Interviewer: The binder, a nanobody, covers a mostly helical surface and adjoining loops on a PadR N-terminal domain-containing transcription regulator from Desulfosarcina.

The target sequence is: MNRNSVGPAMSQKIFSMNLEVETVSLYLLCCAVADTGAAITRTTLQDKWNGSRASLERELRRLEEKNILCRDDAEAEGYPVYQMVGEKRWR

The starting nanobody is: QVQLQESGGGLVQAGGSLRLSCAASGTISNILAMGWYRQAPGKEREFVAAIVNGVHTYYADSVKGRFTISRDNAKNTVYLQMNSLKPEDTAVYYCAVWQLLGGGGGLYVYWGQGTQVTVSS

Structure prediction before any mutation:
Amino acid sequence: MNRNSVGPAMSQKIFSMNLEVETVSLYLLCCAVADTGAAITRTTLQDKWNGSRASLERELRRLEEKNILCRDDAEAEGYPVYQMVGEKRWR
Amino acid sequence: QVQLQESGGGLVQAGGSLRLSCAASGTISNILAMGWYRQAPGKEREFVAAIVNGVHTYYADSVKGRFTISRDNAKNTVYLQMNSLKPEDTAVYYCAVWQLLGGGGGLYVYWGQGTQVTVSS
Repeated sequence: MNRNSVGPAMSQKIFSMNLEVETVSLYLLCCAVADTGAAITRTTLQDKWNGSRASLERELRRLEEKNILCRDDAEAEGYPVYQMVGEKRWR
Repeated sequence: QVQLQESGGGLVQAGGSLRLSCAASGTISNILAMGWYRQAPGKEREFVAAIVNGVHTYYADSVKGRFTISRDNAKNTVYLQMNSLKPEDTAVYYCAVWQLLGGGGGLYVYWGQGTQVTVSS
């Protein structure tokens, strides 16, 4: 079986929201990170993001703005962990 | 690295049809999605259609019911059948491919060079 298949956990609505390619790309990366069981954090994303740190920060803000990602309540370390929000709540 | 070869653009009268093709070659494993974007002069690039995991299809509202995306997995080729074309469909159409490489290679987006579609009234 192809373990790299994008499964039901990815919301396909991402393509219908008329988002920039970079924003879609970060969403797909978030899905891939989550599929490995890893937390979605700046650290786990940065290692696989081929753009600049500034672009990563910008695209994270765009996903939060659309309520596609949200931050958990504050972690003890001060590093946010992102959660993927169900597509019914995307703006 | 993935190479994309687009074809099928051209000039067509309103109401007509065209079929775009985009063949992917090279290191083609781990392709998450393939799709089409378009850009008309003076406008921002916009999403047209995508096929995810080889089977799930998505369309911009402006093309639903008129355009059909499909994929031939054996040829790693994505198609866009465009029917009932309108002058507002006039644009350069770009193929896009999302690939996630393992082993720390990361996420890549590949673009074709674009193919012109012109719909005359």

How should we read the comparisons?

Designer: Structures and binding outcomes alike are computed estimates, not measurements. Each round changes the parent sequence, meaning the best nanobody so far. Numbering is sequential along each chain, not an antibody scheme.

Interviewer: Take A33F/V109T. Ala33 in CDR1 has no steady contact, and Val109 in CDR3 grazes the target's Val21 and Ser25. What's the predicted outcome?

Designer: A reduction. The complex has no reliable pose, so contacts can't tell us which change is responsible.

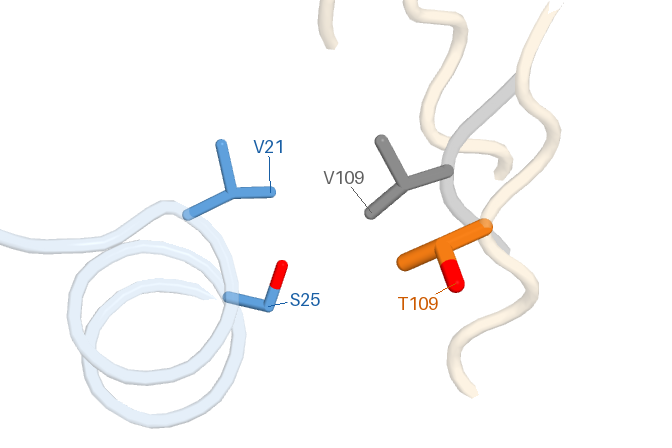
V109T near the target's Val21 and Ser25, with the old side chain gray, the new one orange and target residues blue. Only one of the repeated predictions is pictured each time, with dashes for its possible hydrogen bonds; only those that persist from model to model count as bonds in the text.

Interviewer: Is A33W, at that same non-contacting alanine, predicted to bind worse than the parent sequence?

Designer: Yes, worse, again with an uncertain pose. Both aromatic replacements fare poorly, suggesting little room here.

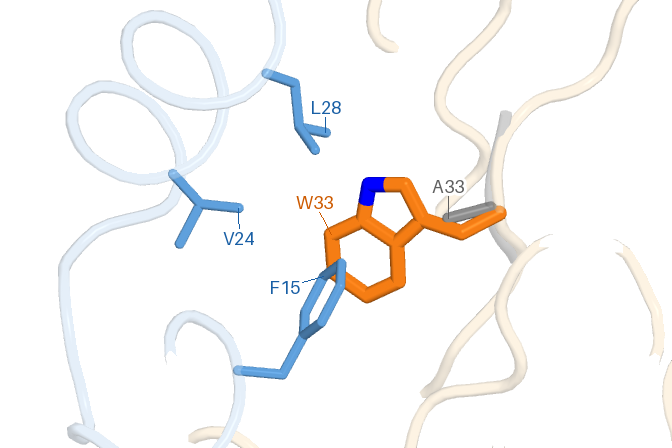
A33W laid onto the earlier pose, near the target's Phe15, Val24 and Leu28.

Interviewer: Leu32 in CDR1 lacks a steady contact, while Tyr108 in CDR3 rests on the target's Asn50. What's L32N/Y108R likely to do to binding?

Designer: Likely diminish it. No dependable pose emerges, and the effects can't be separated.

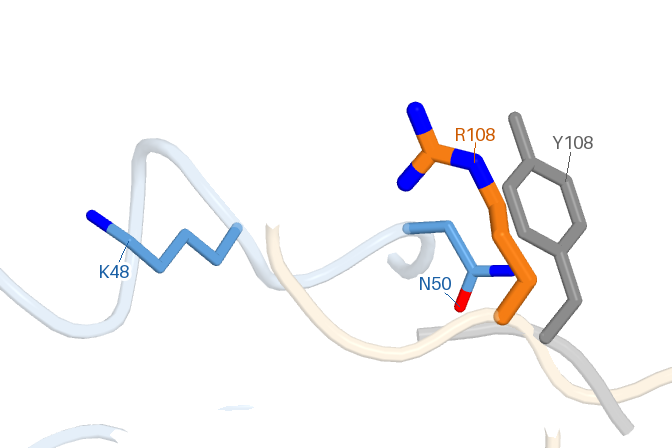
Y108R near the target's Lys48 and Asn50.

Interviewer: Is L32I, replacing that unengaged leucine, likely to strengthen binding?

Designer: No, probably neutral. Ile32 meets the target's Leu28, and the binder's Leu100 reaches the target's Ala32, without evident benefit. The parent sequence stays.

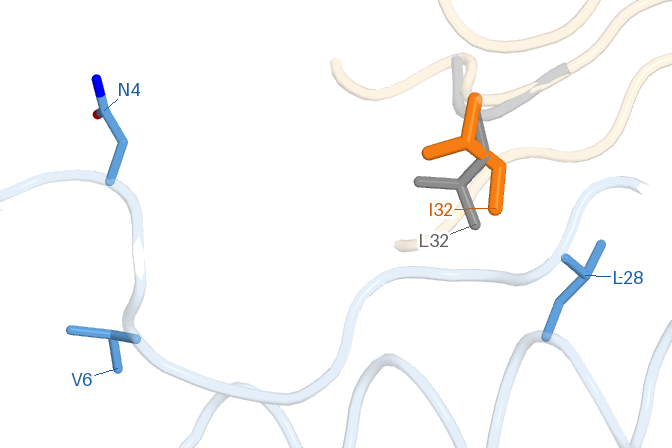
L32I near the target's Asn4, Val6 and Leu28.

Interviewer: L32F/A50D changes that leucine along with Ala50 in CDR2, which lies against the target's Phe15. What's the predicted outcome?

Designer: A reduction, with no trustworthy pose. Burying a charge against an aromatic ring could be costly, though the added bulk at 32 might also matter.

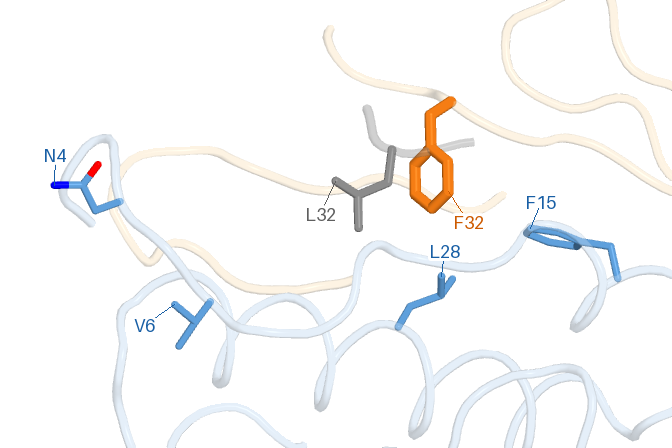
L32F near the target's Asn4, Val6, Phe15 and Leu28.

Interviewer: Tyr58 in CDR2 packs against the target's Gln12 and Phe15. Is Y58S predicted to bind worse?

Designer: No, it's far better, and becomes the parent sequence. Ser58 keeps only the Gln12 contact. The binder's Leu100 gains the target's Leu29, and its Glu44 no longer sits near the like-charged target Glu20. Removing the ring may let the whole nanobody seat better.

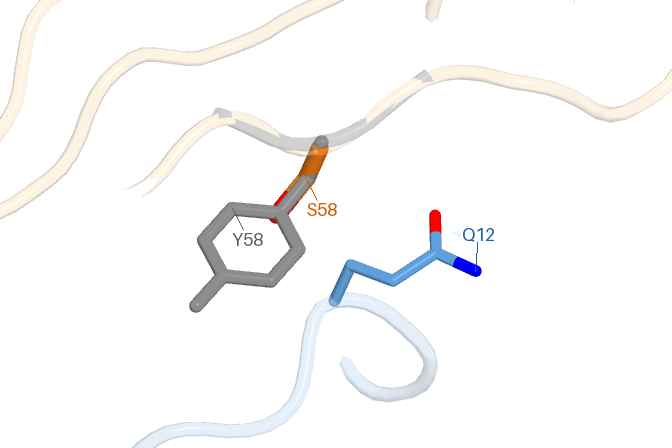
Y58S beside the target's Gln12, with the old binder laid onto the new pose.

Interviewer: In CDR3, Gly104 brushes the target's Asp47. Leu107 packs against the target's Ser25, and its backbone hydrogen-bonds to Lys48 and Asn50. What's G104S/L107A likely to do?

Designer: Likely diminish binding sharply. The pose becomes uncertain. The loop may need leucine's bulk, glycine's flexibility, or both.

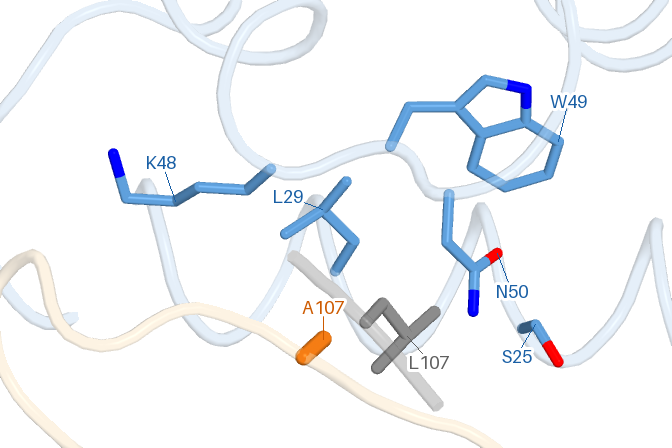
L107A near the target's Ser25, Leu29, Lys48, Trp49 and Asn50.

Interviewer: Tyr108 still rests on the target's Asn50. Is Y108R alone likely to strengthen binding?

Designer: Yes, likely, and it's carried forward. Arg108 only skims Asn50, and the binder's Val109 loses its packing on the target's Val21, so the contacts don't explain the gain.

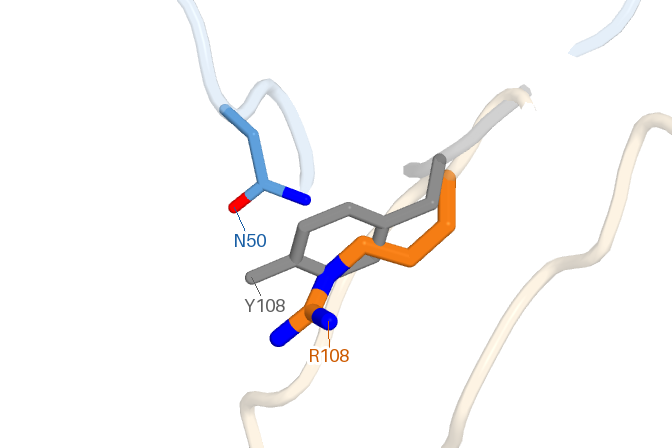
Y108R beside the target's Asn50.

Interviewer: Leu32 now packs against the target's Leu28 and Ala32. What's the predicted outcome of L32I in this setting?

Designer: A large reduction. Ile32 hardly reaches Leu28. Arg108 settles against the target's Asn50, but Gly105 loses its backbone hydrogen bond there, and Leu100 leaves the target's Leu29 and Lys48. A swap tolerated earlier seems costly once leucine's shape is part of the fit.

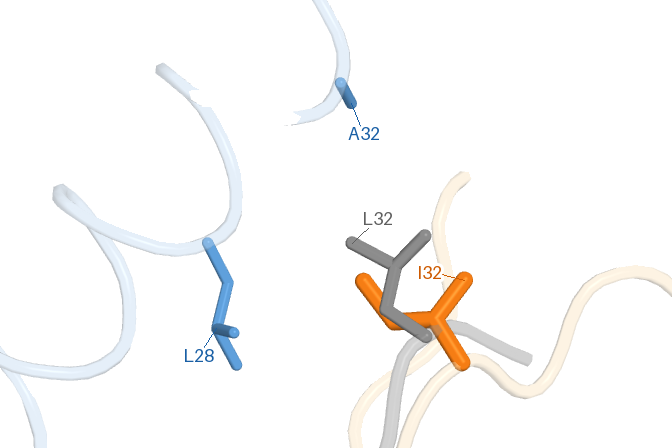
L32I near the target's Leu28 and Ala32.

Interviewer: In CDR2, Thr57 grazes the target's Gln12, while Ser58 packs against it and hydrogen-bonds to its backbone. Is T57G/S58E predicted to bind worse?

Designer: No, it's better, and both changes are kept. Glu58 spans the target's Gln12 and Ser16, hydrogen-bonding to the serine. The binder's Val52 and His56 gain backbone hydrogen bonds to Gln12, and Ala33 meets the target's Phe15 as Val52 leaves it. Glutamate's reach and glycine's flexibility may both help.

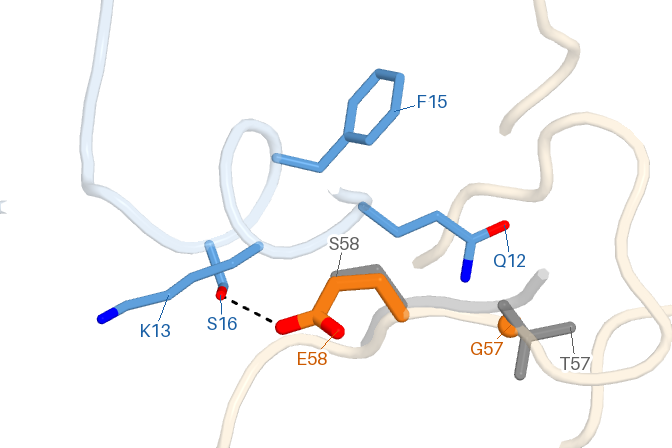
T57G/S58E near the target's Gln12, Lys13, Phe15 and Ser16.

Interviewer: Tyr59 in CDR2 only brushes the target's Ser16, as Arg108 does its Asn50. What's Y59S/R108H likely to do?

Designer: Likely nothing, so neither is kept. Ser59 has no steady contact. His108 hydrogen-bonds to Asn50 and Val109 regains the target's Val21, but Ala33 loses the target's Phe15. Gains and losses may cancel.

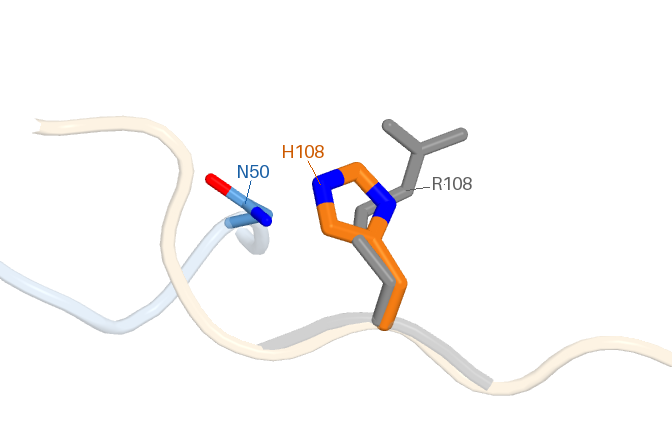
R108H beside the target's Asn50.

Interviewer: Leu32 sits on the target's Leu28 and Ala32. Val52 in CDR2 contacts the target's Met10 and Gln12. Is L32F/V52L likely to strengthen binding?

Designer: No, it probably weakens it greatly. Phe32 trades Ala32 for Met10, and Leu52 adds the target's Phe15. Meanwhile Ala33, Gly105 and Leu107 lose contacts with the target's Phe15, Asn50 and Trp49, respectively. The combined bulk may shift the binder.

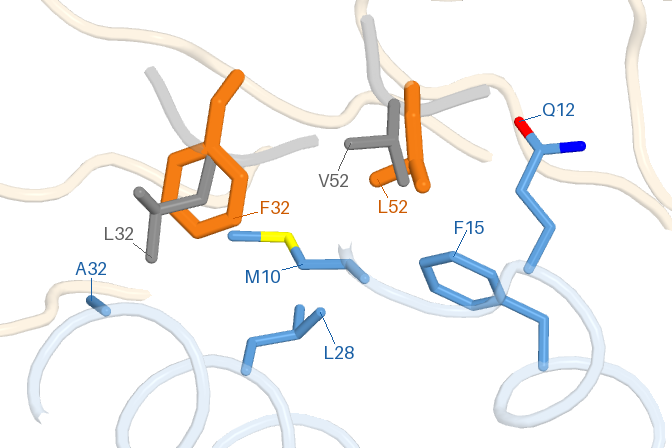
L32F/V52L near the target's Met10, Gln12, Phe15, Leu28 and Ala32.

Interviewer: What's the predicted outcome of V52I, at that valine touching the target's Met10 and Gln12?

Designer: No meaningful shift, so valine stays. Ile52 retains those contacts and adds the target's Phe15. An extra methyl group apparently fits but earns little.

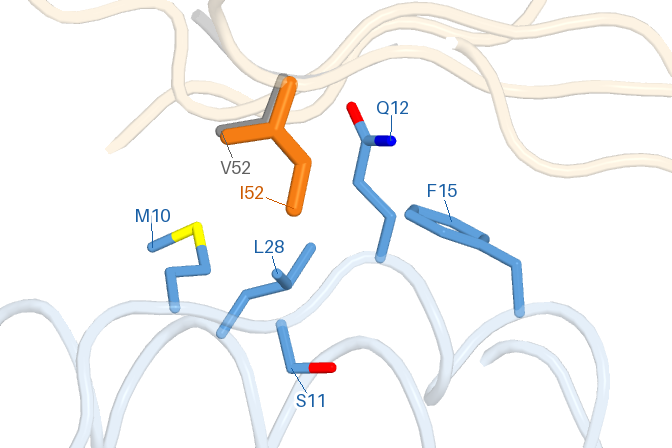
V52I near the target's Met10, Gln12 and Phe15.

Interviewer: L32A/G105H trims the leucine on the target's Leu28 and Ala32, and replaces the glycine bonded to its Asn50. Is that predicted to bind worse?

Designer: Yes, far worse. Position 32 loses contact, and His105 merely grazes the target's Lys48. Leu100 leaves the target's Leu29 and Lys48, and Leu107 loses its Lys48 backbone bond. New packing by Trp98 and Leu107 on the target's Val24 and Leu28 doesn't seem to compensate. Either change could unsettle CDR3.

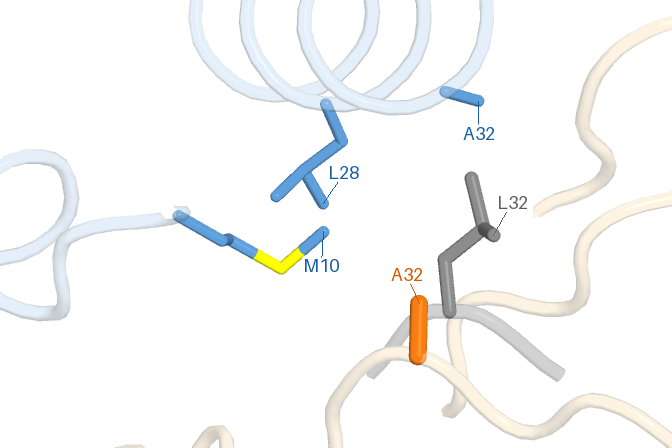
L32A near the target's Met10, Leu28 and Ala32.

Interviewer: With Val52 on the target's Met10 and Gln12, and Arg108 skimming its Asn50, what's V52W/R108S likely to do?

Designer: Likely diminish binding. Trp52 also reaches the target's Ala9, Ser108 hydrogen-bonds to Asn50, and Val109 regains the target's Val21. But Ala33 and Leu107 come away from the target's Phe15 and Trp49. Tryptophan's size or arginine's absence could be responsible.

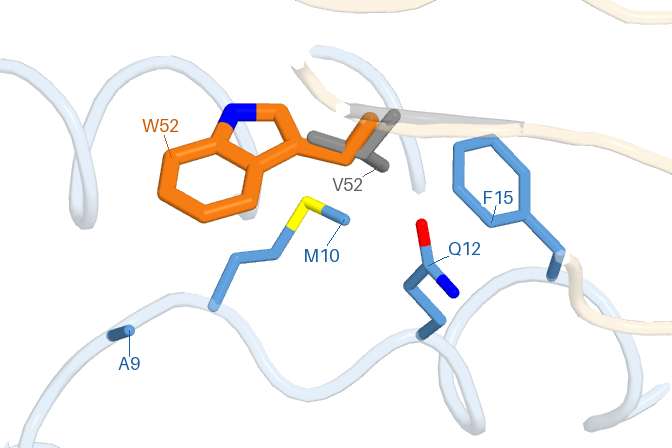
V52W near the target's Ala9, Met10, Gln12 and Phe15.

Interviewer: Gly54 in CDR2 has no steady contact. Is G54K likely to strengthen binding?

Designer: No, probably neutral, and it isn't kept. Lys54 lies against the target's Gln12, perhaps too peripherally to matter.

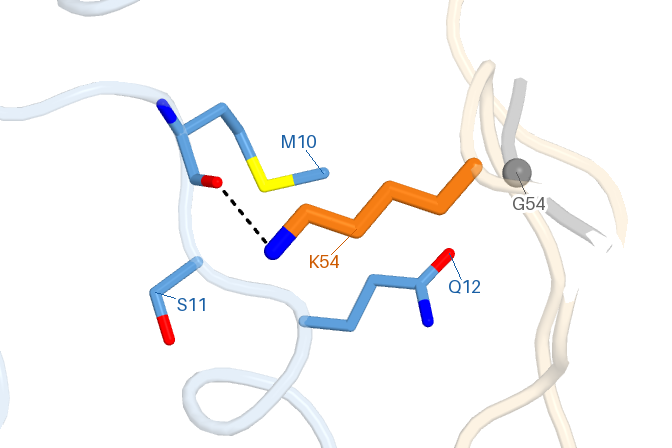
G54K near the target's Met10, Ser11 and Gln12.

Interviewer: Leu100 in CDR3 packs against the target's Leu29 and Lys48. What's the predicted outcome of L100E?

Designer: A reduction. Glu100 forms a salt bridge with Lys48 but gives up the packing, while Gly105 and Leu107 lose their hold on the target's Asn50 and Trp49, respectively. The charge pair seems a poor exchange for leucine's nonpolar fit.

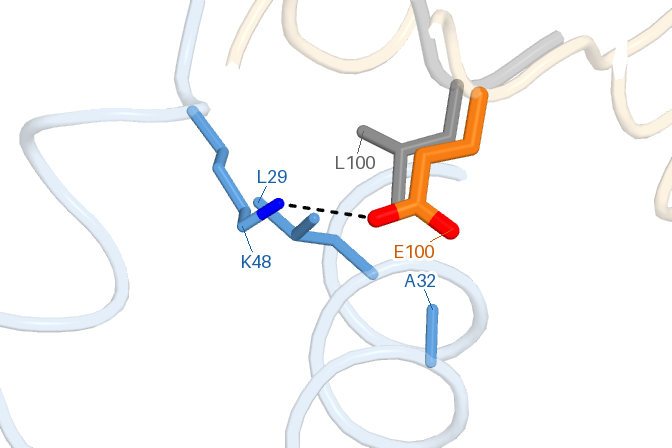
L100E near the target's Leu29, Ala32 and Lys48.

Interviewer: L32V/L100F changes both leucines, one on the target's Leu28 and Ala32, the other on its Leu29 and Lys48. Is it predicted to bind worse?

Designer: Yes, much worse. Val32 loses contact, and Phe100 moves onto Leu28 and Ala32. Trp98 and Val109 gain the target's Val24 and Val21, but Gly105's bond to its Asn50 disappears, as do Leu107's contacts with its Lys48 and Trp49. The ring may fill the vacated space and drag CDR3 along.

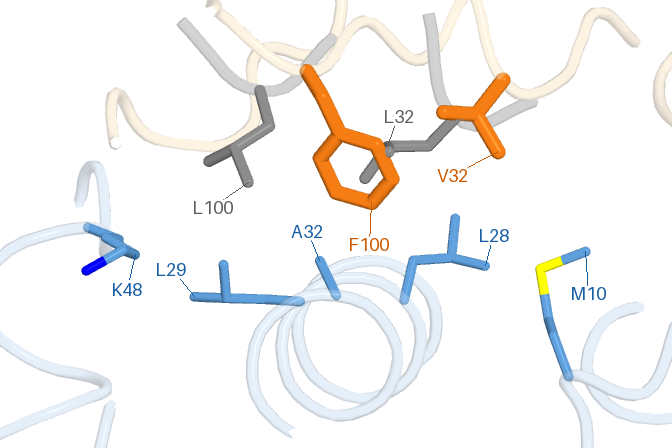
L32V/L100F near the target's Leu28, Leu29, Ala32 and Lys48.

Interviewer: Which design comes out best overall?

Designer: The one carrying T57G/Y58E/Y108R. It's predicted to bind far better than the start, with a confidently modelled interface.

Its sequence is: QVQLQESGGGLVQAGGSLRLSCAASGTISNILAMGWYRQAPGKEREFVAAIVNGVHGEYADSVKGRFTISRDNAKNTVYLQMNSLKPEDTAVYYCAVWQLLGGGGGLRVYWGQGTQVTVSS

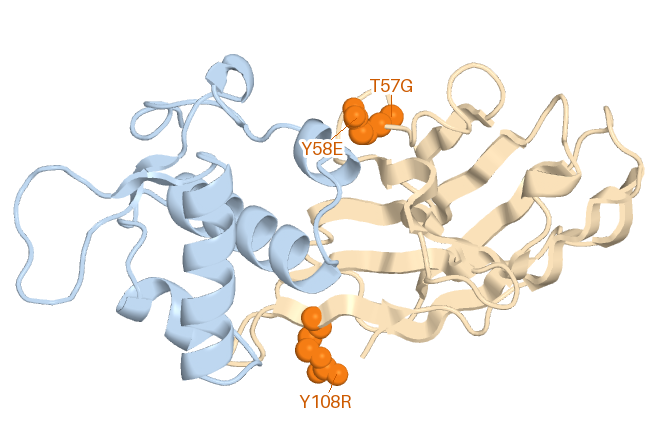
The final complex, with the target pale blue, the binder pale orange and side chains that differ from the start as orange spheres.

Interviewer: What does this target want from a binder?

Designer: The predictions favor closely fitted nonpolar packing bordered by hydrogen bonds. The target's Phe15 is covered by the binder's small Ala33 and Ala50 and aromatic Phe47 and Trp98, with Trp98 also hydrogen-bonding to the target's Ser25. Framework Tyr37 and Trp111 cover the target's Val21. Leucines at binder positions 32 and 100 suit the target's Leu28, Leu29 and Ala32, while Gly105 and Leu107 hold its Lys48 to Asn50 stretch through backbone bonds.

Near the target's Gln12 and Ser16, they favor valine or isoleucine at binder position 52 and a non-aromatic polar residue at 58, best as glutamate beside Gly57. Arginine is preferred to tyrosine at 108, for unclear reasons. They argue against aromatics at 33, replacing the fitted leucines, and adding a salt bridge or extra contact at the expense of CDR3's backbone bonds.